# Editing a helical minibinder against a FimD/PapC C-terminal domain

The starting design is an 86-residue minibinder, and its target is a FimD/PapC C-terminal domain-containing protein from Gammaproteobacteria.

Target sequence: MSYVDFHVIRTRRVLVDVKDVENKPLPYGASVFDAAGNFVTVVGNKGSVFISDAAESNKLDVQVSGKTICSFPLSLPAQAGTSGLYETADAVCR

Starting design: QDIRKMMEIIYKFFSKKFGEEEADFFSEAMTALIVKAFASKSISSKEMKEMFLEFFKEYLSEEMSEKEIEKLADEFYEYFMKNILN

This is the structural model for those sequences.
Amino acid sequence: MSYVDFHVIRTRRVLVDVKDVENKPLPYGASVFDAAGNFVTVVGNKGSVFISDAAESNKLDVQVSGKTICSFPLSLPAQAGTSGLYETADAVCR
Amino acid sequence: QDIRKMMEIIYKFFSKKFGEEEADFFSEAMTALIVKAFASKSISSKEMKEMFLEFFKEYLSEEMSEKEIEKLADEFYEYFMKNILN
Repeated sequence: MSYVDFHVIRTRRVLVDVKDVENKPLPYGASVFDAAGNFVTVVGNKGSVFISDAAESNKLDVQVSGKTICSFPLSLPAQAGTSGLYETADAVCR
Repeated sequence: QDIRKMMEIIYKFFSKKFGEEEADFFSEAMTALIVKAFASKSISSKEMKEMFLEFFKEYLSEEMSEKEIEKLADEFYEYFMKNILN
């Protein structure tokens, strides 16, 4: 008898390569918040931002010392045949 | 700040285990998981161990046996608690 865990089966995971308007990586360890003000993730090495439960449309704020330094949108296509553990995307933080 | 120090602690573990390229990904993903867990509610030692175990199962189940994953999760838990408390 199989048991399906409905709580986590359909999450989208995205690794976003984010640069600022000067094409520089975001600060390592900066915090990333969603439009509702909830913490989402941190900025990793080389400006990478891993989002473990991405919506099809996101707006994300990058904060340092409690202040938003820039924001970036993330739009994902309708999910069709994604492979591997996560999707990839690029974004510019303005 | 505490998040950056915590991420560096986590990165060191993963770089030793998997190399630098994989460590970037794992340290970022694990750091976000830990921050979310602490931000939403208090988490017990048991819940934290289970969270680490689930993380490794999700990412490594095709690479490692369940027994190897359990050992890795216990090893990471001990490493993390030792270094975060110092």

The binder's helix 2 lies across the target's strands, running from Asp24 and Phe25, beside target Asn45 and Phe50, to Val35 and Lys36, against target Phe39. Helix 1 rests Ile3, Arg4 and Met7 on the patch formed by target Tyr28 and Val42. From helix 3, Glu58 makes a salt bridge to target Arg13.

All structures and outcomes here are computed, not measured. Each step edits the binder and is compared with the working design, the best so far.

## Step 1: Tyr59Phe

Binding with Tyr59Phe is predicted to hold. The helix 3 tyrosine only grazes target Arg13, Phe50 and Leu85, while phenylalanine settles against Arg13. The hydroxyl seems dispensable, but removing it earns nothing, so Tyr59 stays.

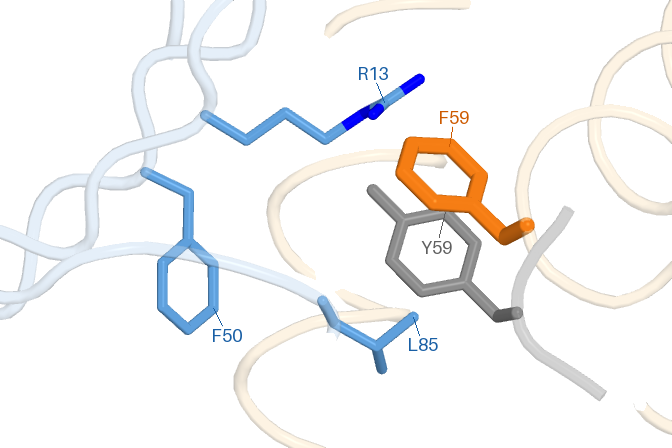
Tyr59Phe beside target Arg13, Phe50 and Leu85, with the old side chain gray, the new one orange and target residues blue. Each close-up shows one of several predicted models, with close polar atoms joined by dashes; some don't hold up in repeat predictions, and the text doesn't count them.

## Step 2: Glu58Gln

Incorporating Glu58Gln is expected to leave affinity about the same. Glutamine lacks the charge for glutamate's salt bridge to target Arg13, which suggests that the bridge contributes little, although the new side chain cannot be placed reliably. Glu58 stays.

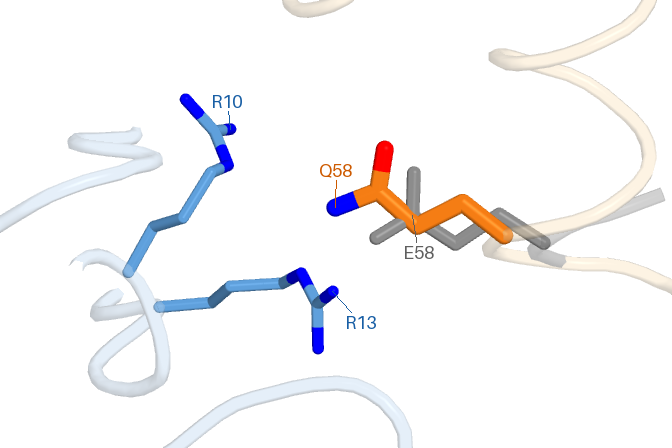
Glu58Gln near target Arg10 and Arg13.

## Step 3: Lys36Glu

With Lys36Glu in place, predicted binding is weaker. The helix 2 lysine lies against target Phe39 and Val40 and hydrogen-bonds to the Val40 backbone. The variant's pose is uncertain, but a shorter, negative side chain cannot donate that bond, a plausible cause. Lys36 is kept.

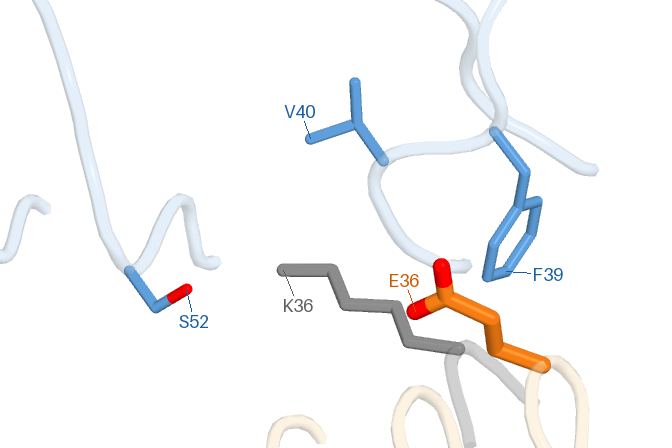
Lys36Glu with target Phe39, Val40 and Ser52.

## Step 4: Glu28Lys

Modelled binding with Glu28Lys worsens, and the edit is dropped. In the middle of helix 2, glutamate fits against target Gly44, Ser48 and Phe50, hydrogen-bonding to Ser48 and the Phe50 backbone. Lysine yields no dependable pose; perhaps its length and positive charge are hard to accommodate against these strands.

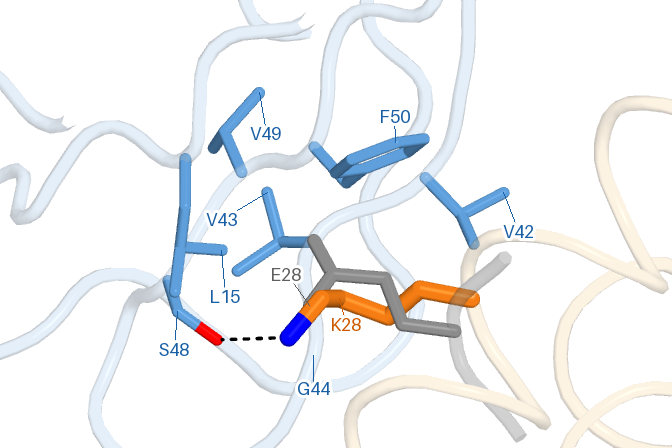
Glu28Lys among target residues including Gly44, Ser48 and Phe50.

## Step 5: Glu8Ser

Incorporating Glu8Ser should, by prediction, make little difference to affinity. Both side chains merely brush target Tyr28 from helix 1, so the charge appears to do little here. The working design is unchanged.

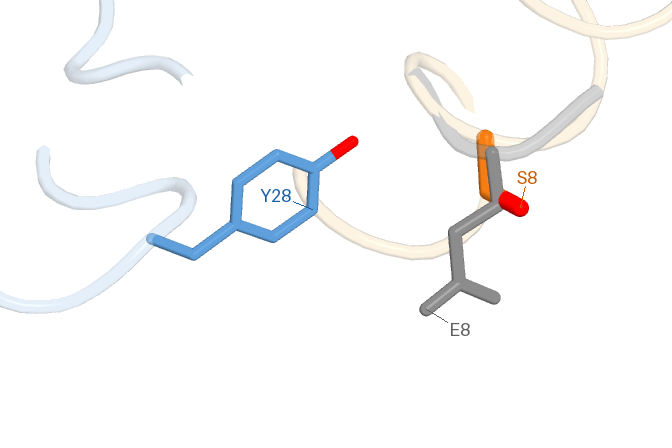
Glu8Ser beside target Tyr28.

## Step 6: Tyr59Val

With Tyr59Val in place, computed binding is about the same. Valine skims target Arg13 and Leu85 but no longer reaches Phe50. Elsewhere, binder Phe26 meets target Leu85, and binder Asp24 stops packing against target Asn45. A ring seems optional here, but Tyr59 remains.

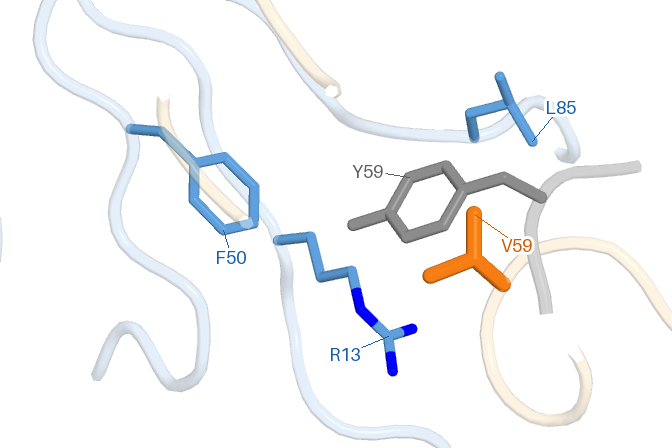
Tyr59Val near target Arg13, Phe50 and Leu85.

## Step 7: Asp24Phe

Binding with Asp24Phe is predicted to worsen. The helix 2 aspartate touches target Asn45 and hydrogen-bonds to it. Phenylalanine's position is unresolved, but a bulky ring with no hydrogen-bonding group probably suits this polar spot poorly. Asp24 stays.

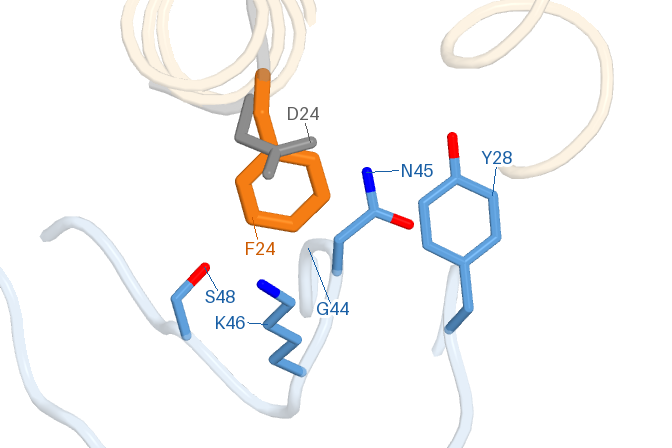
Asp24Phe, laid onto the earlier design's pose, near target Asn45, Lys46 and Ser48.

## Step 8: Tyr59Lys

Incorporating Tyr59Lys is expected to reduce affinity, and it is set aside. No trustworthy geometry replaces the tyrosine's light contacts. Since phenylalanine and valine are tolerated, the likely trouble is a positive charge beside target Arg13 and the nonpolar Phe50 and Leu85.

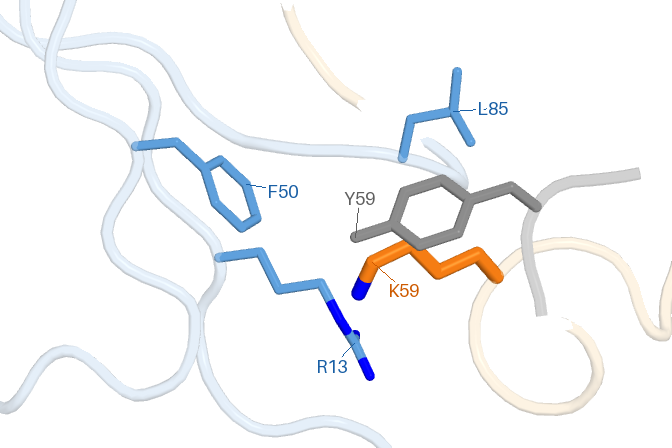
Tyr59Lys with target Arg13, Phe50 and Leu85.

## Step 9: Phe25Asn

With Phe25Asn in place, modelled binding is weaker. The helix 2 phenylalanine sits against two target aromatics, Phe50 and Tyr86. The model leaves asparagine's placement in doubt, but a small amide presumably cannot replace that broad hydrophobic contact. Phe25 is retained.

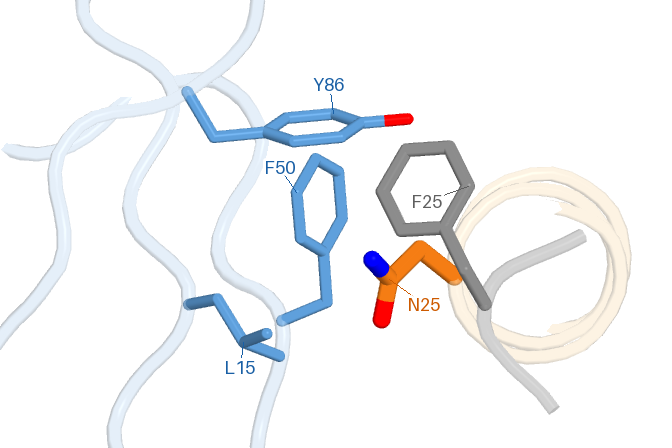
Phe25Asn beside target Leu15, Phe50 and Tyr86.

## Step 10: Glu8Phe

Predicted binding with Glu8Phe improves, and the edit enters the working design. Where glutamate hardly reaches target Tyr28, the new residue hydrogen-bonds to it through the binder's backbone, and binder Tyr59 now packs against target Phe50. Serine also removes the charge, without benefit, so I suspect the ring helps seat helix 1 against Tyr28.

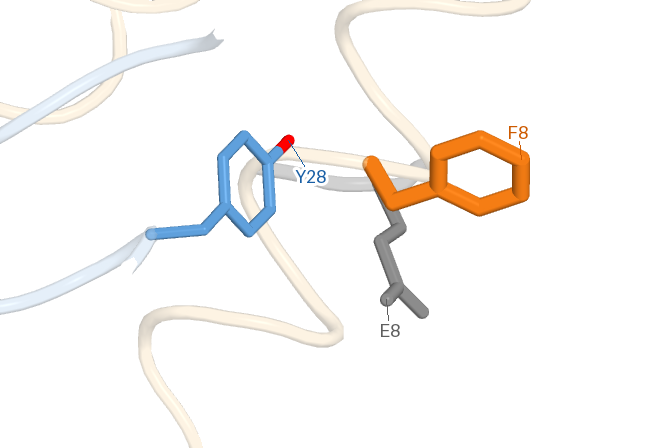
Glu8Phe next to target Tyr28.

## Step 11: Ala32Thr

Incorporating Ala32Thr is predicted to reduce affinity sharply. Alanine's methyl sits directly on target Thr41, where helix 2 crosses the strand. The variant has no convincing pose, and the simplest inference is that a branched side chain lacks room. Ala32 stays.

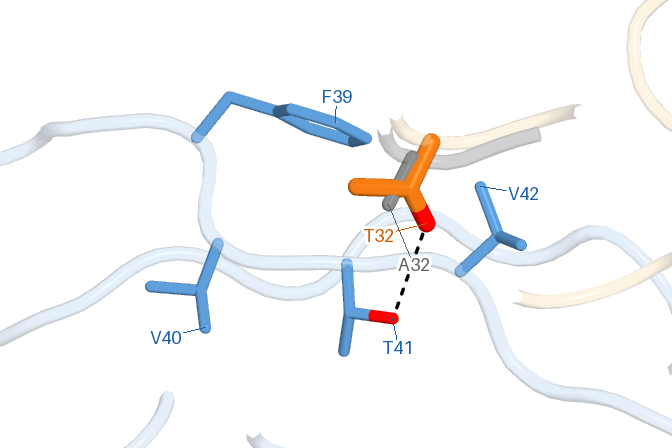
Ala32Thr against target Phe39, Val40, Thr41 and Val42.

## Step 12: Tyr11Asp

With Tyr11Asp in place, computed binding is far weaker, and the edit is discarded. This helix 1 tyrosine makes only glancing contact with target Asn45, and aspartate's position is uncertain, so the contacts do not explain the loss. The ring might support the binder's own helix packing.

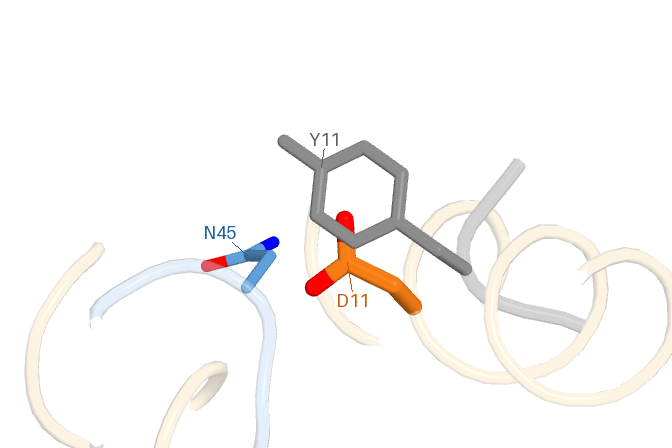
Tyr11Asp near target Asn45.

## Step 13: Ile3Leu

Binding with Ile3Leu is expected to worsen. Both isomers contact target Val42, but with leucine the backbone hydrogen bond from binder Phe8 to target Tyr28 disappears. The different branching may nudge helix 1 out of position. Ile3 is kept.

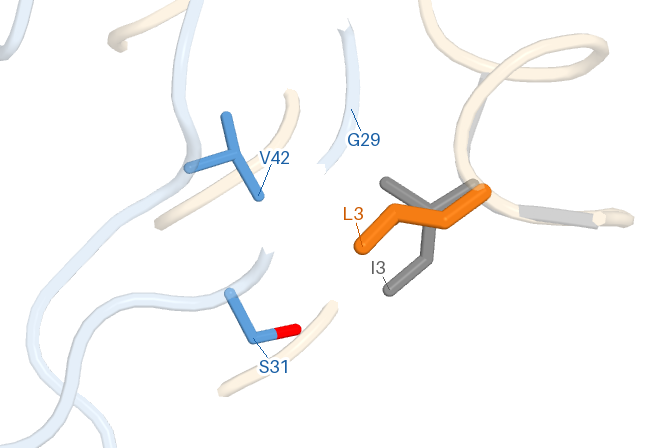
Ile3Leu with target Gly29, Ser31 and Val42.

## Step 14: Met7Leu

Incorporating Met7Leu is predicted to boost affinity greatly, and it is carried forward. In the working design, methionine reaches target Tyr28, Val42 and Gly44; leucine keeps Tyr28 and Val42. Binder Glu28 gains contact with target Val42, while binder Asp24 loses its packing on target Asn45. A more compact, less flexible hydrophobe may let both helices settle around Val42.

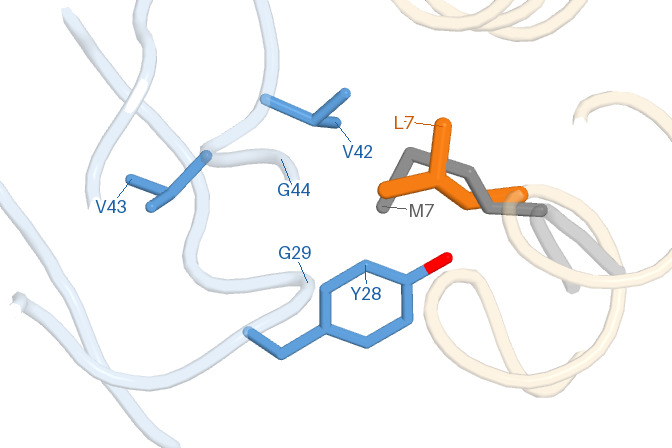
Met7Leu among target residues including Tyr28, Val42 and Gly44.

## Step 15: Arg4Ala

With Arg4Ala in place, modelled binding is stronger, and the working design takes the edit. By now arginine lies against target Tyr28 and Gly29, whereas alanine touches only Tyr28. A methyl probably gives enough contact without crowding this end of helix 1.

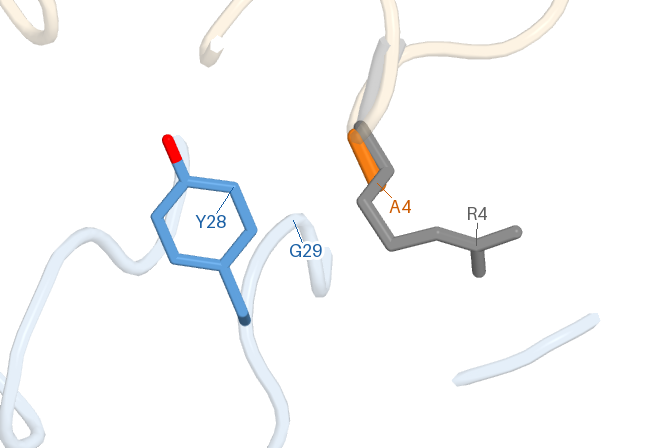
Arg4Ala beside target Tyr28 and Gly29.

## Step 16: Ala4Val

Computed binding with Ala4Val worsens, so Ala4 stays. Valine keeps the contact with target Tyr28 and adds Gly29, but binder Ile3 comes off target Val42. Both larger residues tried here reach Gly29 and fare worse than alanine, suggesting that space is tight.

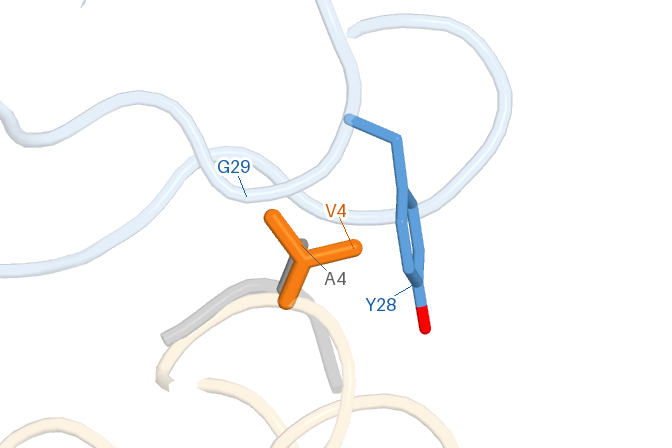
Ala4Val against target Tyr28 and Gly29.

## Step 17: Lys17Arg

Incorporating Lys17Arg is expected to reduce affinity. Neither side chain makes a lasting contact with the target from helix 1, and elsewhere binder Glu21 gains a hydrogen bond to target Tyr86. These contacts leave the decline unexplained. Lys17 remains.

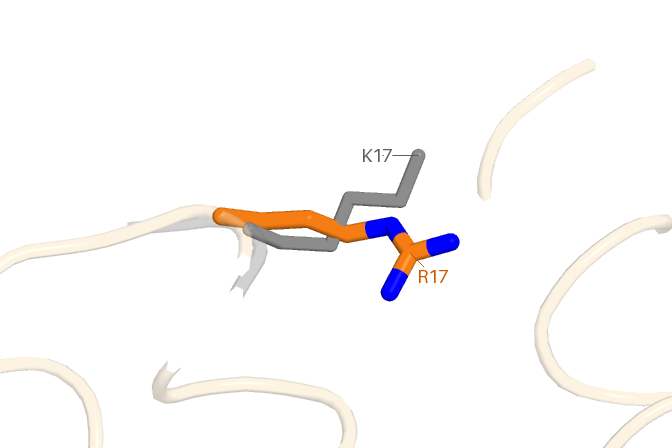
Lys17Arg, with no target residue close enough to be drawn.

## Step 18: Glu28Ile

With Glu28Ile in place, predicted binding is about the same. Isoleucine covers the same target residues, Val42, Gly44, Ser48 and Phe50, without glutamate's hydrogen bonds, and binder Asp24 again packs against target Asn45. Nonpolar packing can apparently stand in for those bonds, but with no gain, Glu28 stays.

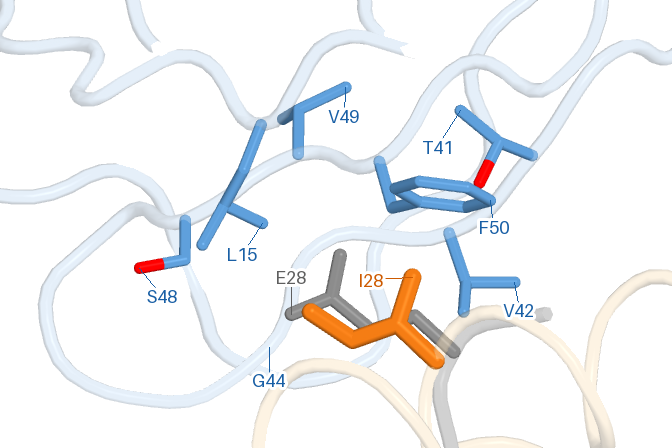
Glu28Ile among target residues including Val42, Gly44, Ser48 and Phe50.

## The final design

The best design carries Glu8Phe, Met7Leu and Arg4Ala, all in helix 1. It is predicted to bind far better than the start, with a confidently modelled interface.

Final design: QDIAKMLFIIYKFFSKKFGEEEADFFSEAMTALIVKAFASKSISSKEMKEMFLEFFKEYLSEEMSEKEIEKLADEFYEYFMKNILN

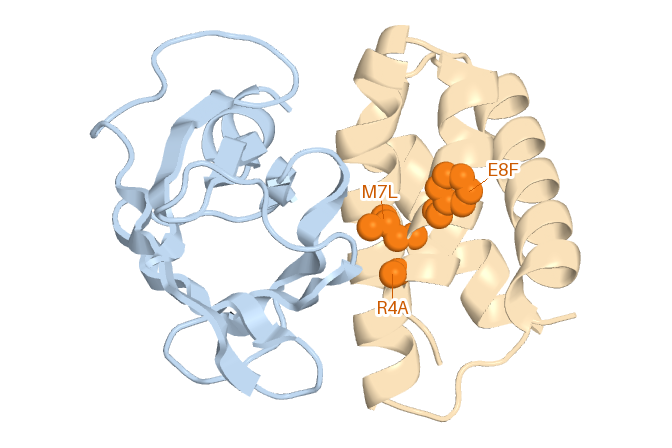
The final complex, with the target pale blue, the binder pale orange and side chains that differ from the start as orange spheres.

## What this target wants

The predictions favor a close, nonpolar fit of helix 1 over target Tyr28 and Val42: isoleucine at binder position 3, alanine at 4, leucine at 7 and phenylalanine at 8. Shape seems to matter more than the extent of contact, since the best residues at 4 and 7 touch less of the target than those they replace.

Along helix 2, they favor an aromatic at 25 against target Phe50 and Tyr86, and a very small side chain at 32 over target Thr41. Hydrogen-bonding residues flank these, with binder Asp24 facing target Asn45 and binder Lys36 reaching the target's Val40 backbone. Position 28 accepts either glutamate or isoleucine. Helix 3 is more forgiving, taking glutamate or glutamine at 58 and tyrosine, phenylalanine or valine at 59.

The predictions argue against extra bulk at binder positions 4 and 32, lysine at 28 or 59, an acid at 11 or 36, a nonpolar ring at 24 and a small polar residue at 25. They also favor keeping Tyr11 and Lys17, although direct contacts with the target account for neither preference.